# Recognition of a LysR-family regulator by a nanobody

A helical surface that mixes hydrophobic and charged side chains poses a double problem: a binder must cover the nonpolar groups closely while leaving the charges either solvated or paired. The target here, a LysR-family helix-turn-helix regulatory protein from Cupriavidus, presents such a surface.

Target sequence, possibly one domain of the protein: MDQLAAMQIFTNIVDRGGCVRASEALGIPKSVIFRSIILLESQLGARLICRTTRNVRLTEEGAYYYGMCKRILSAIAEADLSEGQNQA

Starting nanobody: QVQLQESGGGLVQAGGSLRLSCAGSGRIDSSYFIAWFRQAPGKEREFVSSIRWSGTFAVYRDSVKGRFTIARDNAANAVYLQMNSLKPEDTAVYYCAAAHSNSTLNYWGQGTQVTVSS

Co-folded model of the target and the binder:
Amino acid sequence: MDQLAAMQIFTNIVDRGGCVRASEALGIPKSVIFRSIILLESQLGARLICRTTRNVRLTEEGAYYYGMCKRILSAIAEADLSEGQNQA
Amino acid sequence: QVQLQESGGGLVQAGGSLRLSCAGSGRIDSSYFIAWFRQAPGKEREFVSSIRWSGTFAVYRDSVKGRFTIARDNAANAVYLQMNSLKPEDTAVYYCAAAHSNSTLNYWGQGTQVTVSS
């Protein structure tokens, strides 16, 4: 699975407060959402979401990865407009 | 303050390899990540790869997966981008950038030219 797609799925789970809401927002079946997160955690070697709670809660590594994902995804969108050269 | 220095660019034949390095100094720690971007003449700057400064959470754009590897070089206090199986379309100025996970990409290097000849 593409890591950028997995990053988008993960951030949507966090932003929308759960896999069901992320599934509805992305138009992706809930089973695919679950499998994508399991695969992502395996590829990263880190647990990102606490599995033992009803609510979406991030581990410490999950909170870090979330911030990184948001910055990278935002930078990709801005880079498509050729604007990043002005930073000194 | 974080400072970044790219190195390792150059001219290489198609199918060849190069290793870029992004050396970091100042107050950079595991709360930061490094991202590589590239820009070819007349084209938009595009994301290539990123990694947490500690060496975890590597990310790649699809077109470079399997050819490029990003990793931490603890001895050099740097992040490197190993570029294998290079193609002419990889020709660009490559930039490294850094940000704290909660901020914009505020720290950019000067860029290093990579040229892949056919």
């Amino acid at each position: 699975m593409d890591q950028l797609a997995a990053m988008q799925i993960f951030t949507n789970i966090v932003d929308r407060g759960g896999c069901v809401r992320a599934s509805e927002a992305l138009g992706i079946p809930k089973s695919v959402i679950f499998r994508s997160i399991i695969l992502l955690e395996s590829q990263l070697g880190a647990r990102l979401i606490c599995r033992t709670t009803r609510n979406v809660r991030l581990t410490e590594e999950g909170a870090y990865y979330y911030g990184m994902c948001k910055r990278i995804l935002s930078a990709i969108a801005e880079a498509d407009l050729s604007e990043g050269q002005n930073q000194a | 303050q974080v400072q970044l220095q790219e190195s390792g660019g150059g001219l290489v034949q198609a199918g060849g390899s190069l290793r870029l390095s992004c050396a970091g100094s100042g107050r950079i720690d595991s709360s930061y990540f490094i991202a590589w971007f590239r820009q070819a003449p007349g084209k938009e700057r595009e994301f290539v790869s990123s990694i947490r400064w500690s060496g975890t959470f590597a990310v790649y754009r699809d077109s470079v997966k399997g050819r490029f590897t990003i990793a931490r070089d603890n001895a050099a206090n740097a992040v490197y981008l190993q570029m294998n199986s290079l193609k002419p379309e990889d020709t660009a100025v490559y930039y490294c950038a850094a940000a704290h996970s909660n901020s914009t990409l505020n720290y950019w290097g000067q860029g290093t030219q990579v040229t892949v000849s056919s």

All structures and mutation effects are inferred from a predictive model, and none is measured. Numbering runs sequentially along each chain and follows no antibody scheme.

Initially, the binder's CDR loops lie against target residues including Y64, M68, R71 and I72, while its framework reaches target A75, I76 and A79. Each trial mutates the template, meaning the best binder design so far, and is judged against it.

Trial 1. R52M removes the charge from a CDR2 arginine resting on target Y64, and N106Q lengthens a CDR3 residue with no steady target contact. The predicted outcome is a less stable complex, so the template stands. The variant has no reliable docking geometry, and the two effects cannot be separated.

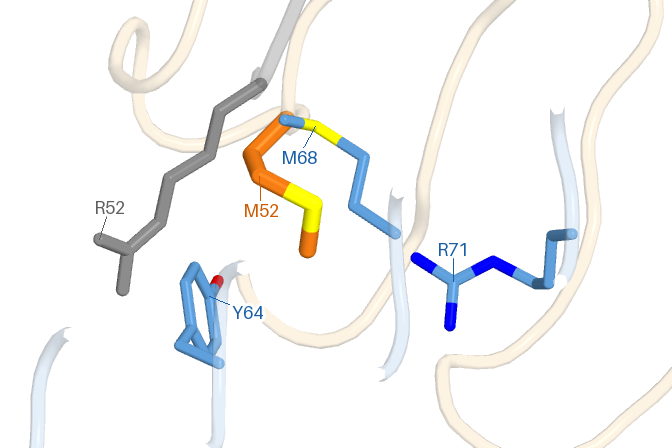
R52M near target Y64, M68 and R71, with the old side chain gray, the new one orange and target residues blue. Here and below, any dashes link polar atoms that lie close in one sampled model; the text follows the consensus of the predictions, so the two can differ.

Trial 2. F33L replaces the CDR1 ring lying on target M68, R71 and I72, while F57D replaces the CDR2 ring touching target L44, A46, L48, E61, Y64 and Y65. The variant is predicted to bind worse and is dropped. Its placement is uncertain. A carboxylate among nonpolar groups and near target E61 is plausibly costly, but either mutation could be responsible.

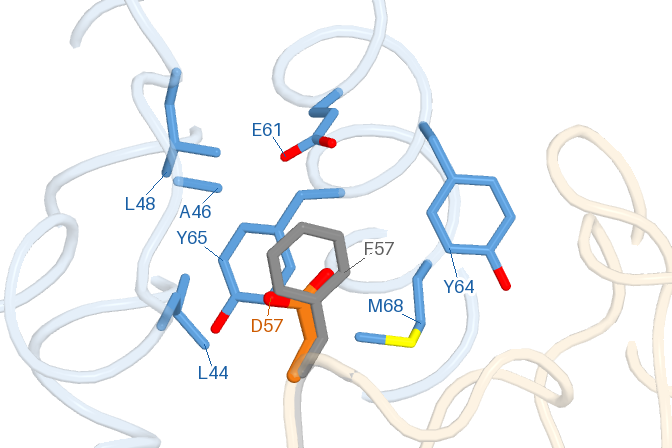
F57D laid onto the template's pose, among target residues including L44, E61, Y64 and Y65.

Trial 3. I51Y puts a large aromatic side chain at a CDR2 position that makes no consistent contact with the target. In the modelled complex, this is an affinity-reducing change, and it is discarded. No dependable pose emerges, and the contacts offer no explanation. Tyrosine may disturb the nanobody's own packing.

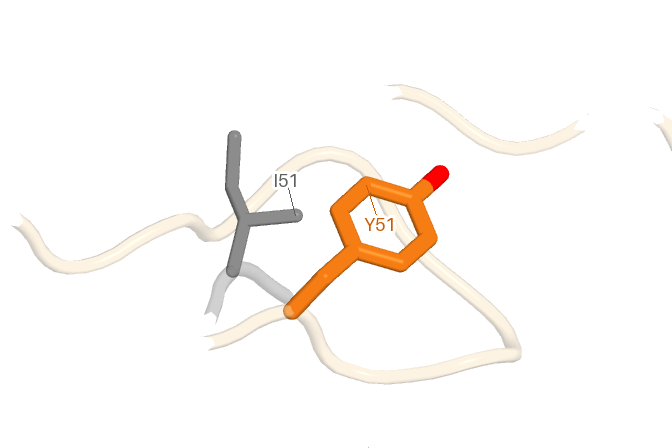
I51Y, with no target residue close enough to be drawn.

Trial 4. S101L exchanges a small polar CDR3 residue, in contact with target Y64 and G67, for a hydrophobic one. Here the mutation raises predicted binding and enters the template. Leucine keeps both contacts and adds target M68, probably covering helix surface left open by the glycine. Binder F33 now touches target Y64, binder R52 gains a backbone hydrogen bond with that tyrosine, and binder V59 reaches target M68, although binder F57 loses target A46 and L48.

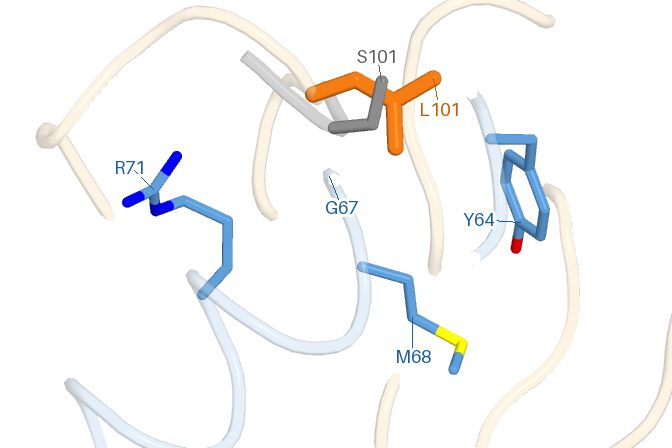
S101L beside target Y64, G67, M68 and R71.

Trial 5. F33L, now alone, removes the ring that spans target Y64, M68, R71 and I72. The computed outcome is a greatly destabilized complex, and F33 stays. The model cannot place the variant with confidence. Hydrophobicity alone appears insufficient, perhaps because leucine lacks the broad, flat face needed to bridge these side chains.

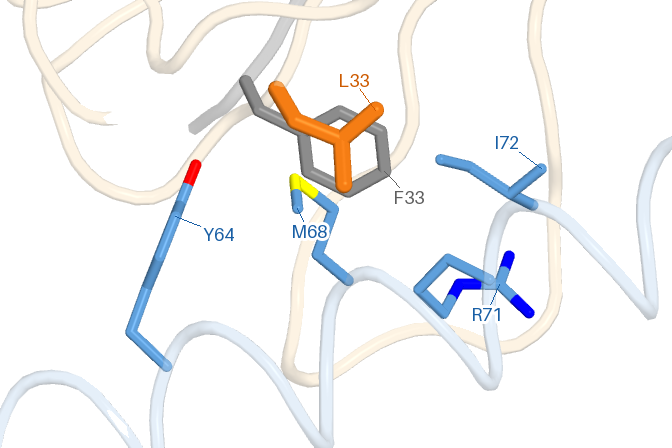
F33L among target Y64, M68, R71 and I72.

Trial 6. A99T adds a hydroxyl and a methyl group to a CDR3 alanine that touches target R71. The variant is expected to bind far worse and is dropped. No settled binding mode is found. Branching next to the backbone may distort the loop, or the hydroxyl may lack a partner.

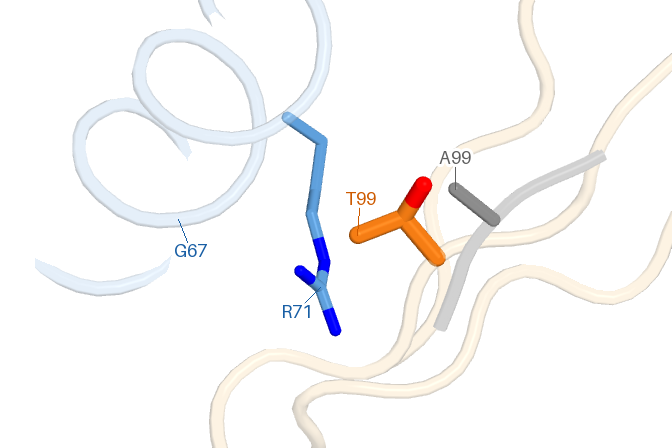
A99T near target G67 and R71.

Trial 7. L101F substitutes an aromatic ring for the leucine covering target Y64, G67 and M68. For this complex, the change is predicted to be strongly affinity-reducing, so leucine remains. The pose becomes unreliable. A rigid ring may be too bulky for a space that accommodates leucine.

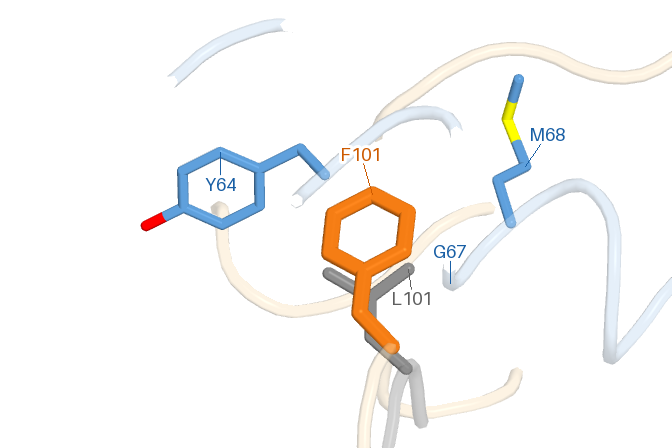
L101F beside target Y64, G67 and M68.

Trial 8. S50N and V59I enlarge two CDR2 residues: the serine grazes target M68 and I72, and the valine meets target Q3 and M68. Here the pair lowers predicted binding and is set aside. N50 packs more fully against its neighbours and I59 adds target L44 and Y65, but target Y64 loses its contact with binder F33 and its hydrogen bond with binder R52. Added bulk may displace more valuable interactions, though neither mutation is isolated.

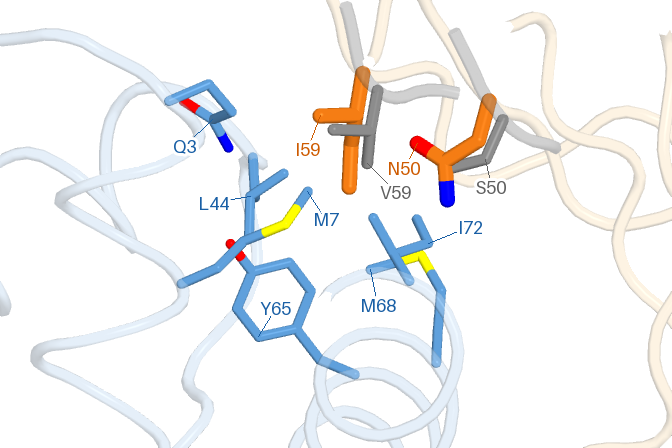
V59I and S50N with target Q3, M7, L44, Y65, M68 and I72.

Trial 9. N106T replaces the CDR3 amide, which has no lasting target contact, with a shorter, hydroxyl-bearing side chain. The predicted outcome is a more stable complex, and T106 joins L101 in the template. Threonine hydrogen-bonds to target R71, and binder H100 gains a backbone hydrogen bond to the same residue. Arginine offers several hydrogen-bond donors, and the loop probably now satisfies them better.

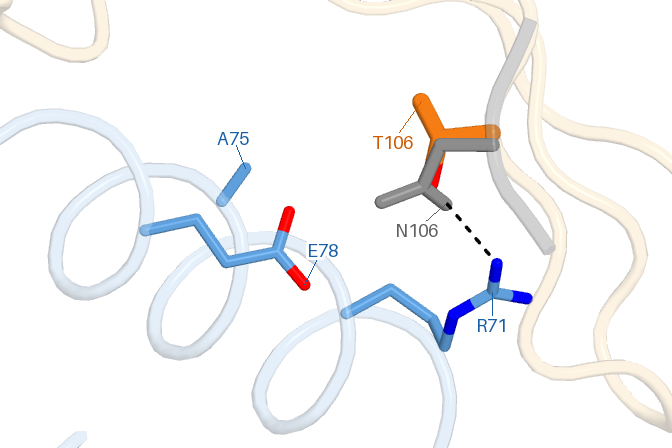
N106T near target R71, A75 and E78.

Trial 10. F33Y adds a hydroxyl to the ring seated against target Y64, M68, R71 and I72. The variant binds far worse in the prediction and is dropped. It yields no trustworthy pose. The tip of the ring may have neither room nor a hydrogen-bond partner for the extra oxygen.

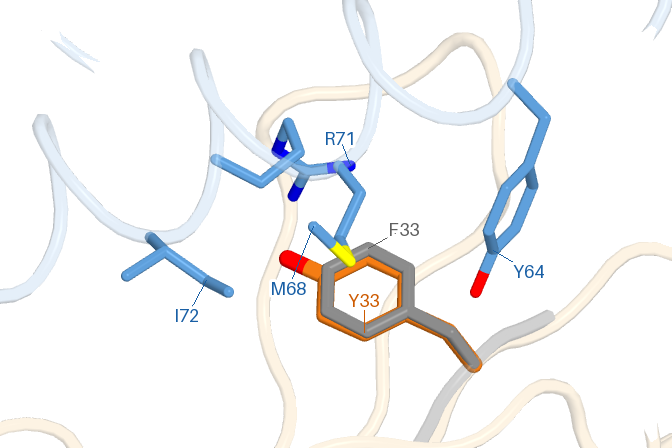
F33Y laid onto the template's pose, with target Y64, M68, R71 and I72.

Trial 11. R52M, this time alone, replaces the arginine that lies against target Y64 and shares a backbone hydrogen bond with it. In the modelled complex, this is a strongly affinity-reducing change, and R52 is retained. Methionine touches target Y64 and M68, but the hydrogen bond disappears and the binder shifts. Among other rearrangements, binder F33 loses target Y64, binder F37 loses target I72, and binder D62 approaches the like-charged target D2. Arginine therefore seems to help set the binder's orientation.

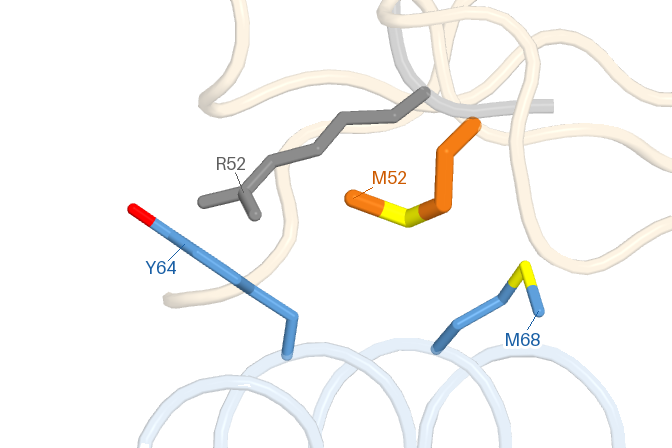
R52M beside target Y64 and M68.

Trial 12. R52Q puts a neutral amide in place of the arginine bonded to target Y64, while T106V swaps the hydroxyl for a methyl group in the threonine bonded to target R71. Here the mutations sharply lower predicted binding, and neither is kept. The docking is unresolved. Losing polar interactions at both sites is a plausible cause, but their shares are unknown.

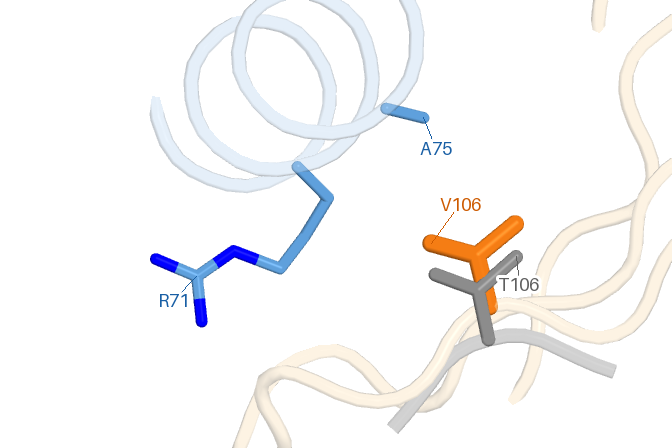
T106V near target R71 and A75.

Trial 13. T56G removes the side chain of a CDR2 residue with no regular target contact. The computed outcome leaves the complex about as stable as before, and the template is unchanged. Glycine makes no steady contact either, which suggests that this side chain contributes little to recognition.

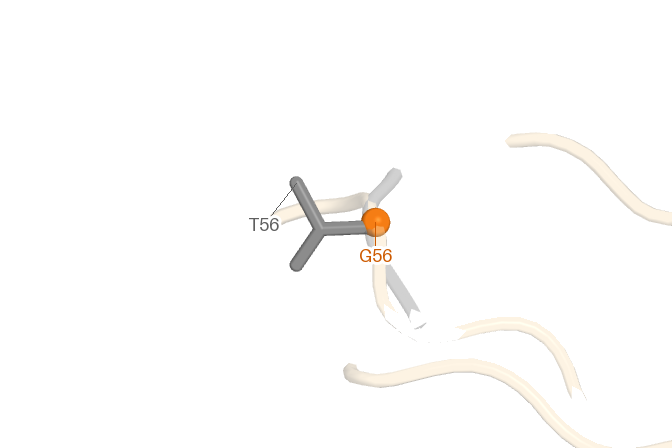
T56G, with no target residue near enough to be shown.

Trial 14. F33E introduces a carboxylate where the ring meets target Y64, M68, R71 and I72. The variant is predicted to bind far worse and is dropped. No convincing pose remains. Glutamate could in principle pair with target R71, but that probably cannot repay the loss of aromatic packing and the cost of burying a charge.

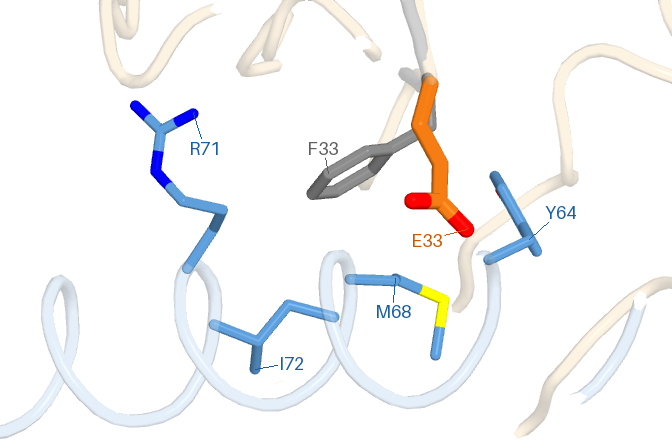
F33E laid onto the template's pose, among target Y64, M68, R71 and I72.

Trial 15. S50L places a larger, nonpolar side chain where serine only brushes target M68 and I72. For the binder, this is computed to be a strongly affinity-reducing change, so serine stays. The variant cannot be docked with confidence. Together with the asparagine variant in trial 8, this suggests limited room at position 50, whatever the polarity.

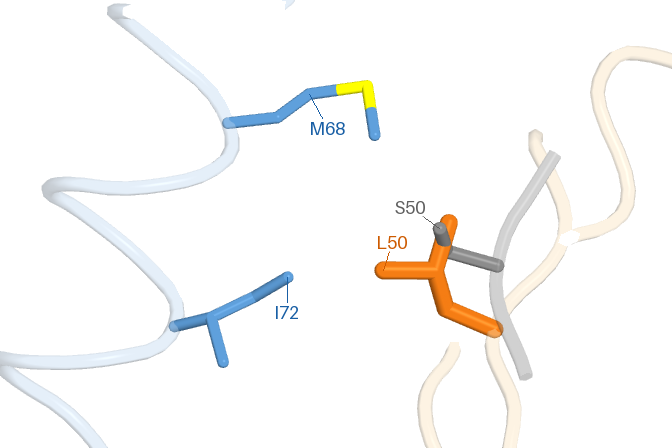
S50L beside target M68 and I72.

Trial 16. A99E makes the residue touching target R71 acidic, and L101V shortens the leucine lying over target Y64, G67 and M68. Here the pair greatly lowers expected binding and is rejected. The model gives no firm arrangement. Any attraction to the arginine seems insufficient: glutamate may be costly to desolvate, valine may cover the helix poorly, or both.

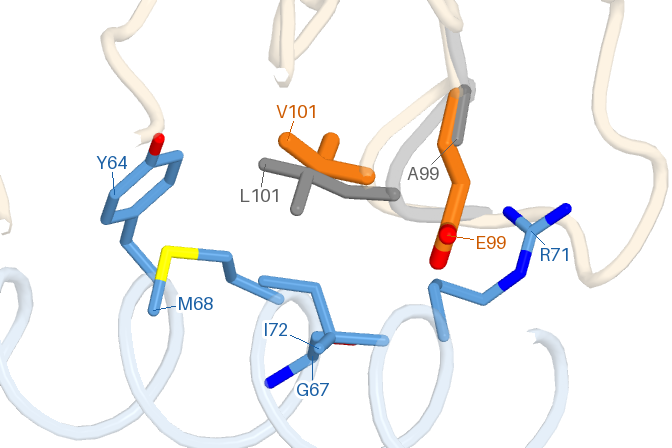
A99E and L101V laid onto the template's pose, with target Y64, G67, M68, R71 and I72.

Trial 17. R52D shortens and reverses the charge of the residue that packs against and hydrogen-bonds with target Y64. The predicted outcome is a much less stable complex, and the template keeps arginine. Aspartate forms its own hydrogen bond to target Y64 and touches target M68, yet binder F33 and F37 lose target Y64 and I72, respectively, as with methionine. Binder F47 also trades target M7 for L4. A hydrogen bond alone apparently cannot replace arginine's reach and charge.

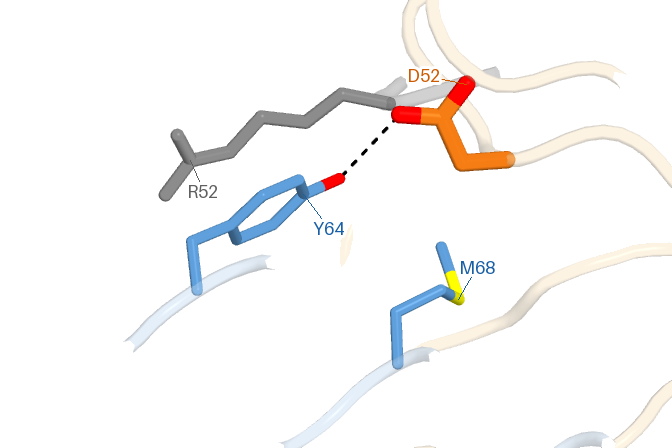
R52D beside target Y64 and M68.

Trial 18. T56G again trims the CDR2 residue that lacks steady contacts, now together with A99L, which enlarges the alanine against target R71. The variant is predicted to bind better, and both mutations are kept. G56 remains without a steady partner, L99 rests on target R71, and binder E44 gains contact with target D80. Since T56G alone is about neutral in the same template, A99L probably supplies the gain. Unlike threonine or glutamate, leucine offers a wholly nonpolar surface to the arginine's aliphatic stem.

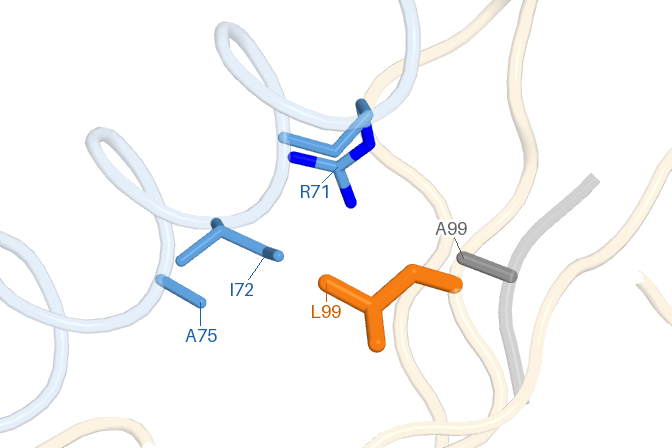
A99L near target R71, I72 and A75.

The best design carries T56G, A99L, S101L and N106T. It is predicted to bind far better than the starting nanobody, with moderate confidence in the modelled interface.

Final sequence: QVQLQESGGGLVQAGGSLRLSCAGSGRIDSSYFIAWFRQAPGKEREFVSSIRWSGGFAVYRDSVKGRFTIARDNAANAVYLQMNSLKPEDTAVYYCAALHLNSTLTYWGQGTQVTVSS

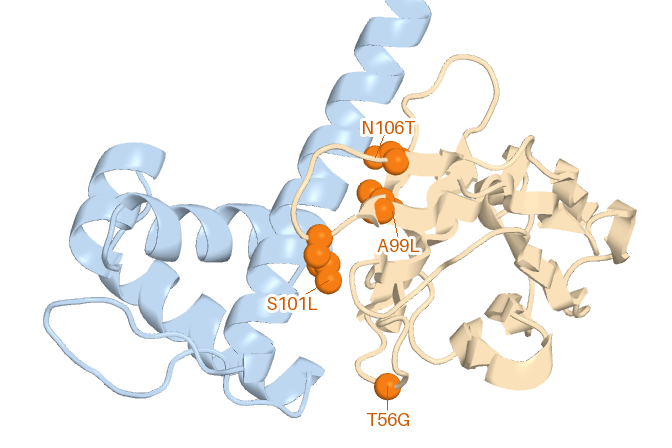
The final complex, with the target pale blue, the binder pale orange and side chains that differ from the start as orange spheres.

The predictions favor a binder that fits closely over target Y64, G67, M68 and I72. At binder position 33 they prefer phenylalanine to leucine, tyrosine or glutamate. At 101 they prefer leucine to serine or phenylalanine, and at 52 they prefer arginine to every replacement tried. Binder F57 covers an adjoining patch, although its contribution is never tested alone.

Around target R71, they favor nonpolar packing from leucine at binder position 99 and neutral hydrogen-bond partners: threonine at 106 and, in the final model, the backbone of binder H100, S103, T104 and L105. Binder position 56 tolerates glycine. The changes to avoid, by these predictions, are added bulk at 50, tyrosine at 51, threonine at 99, and new contacts won at the expense of the hold that binder F33 and R52 have on target Y64.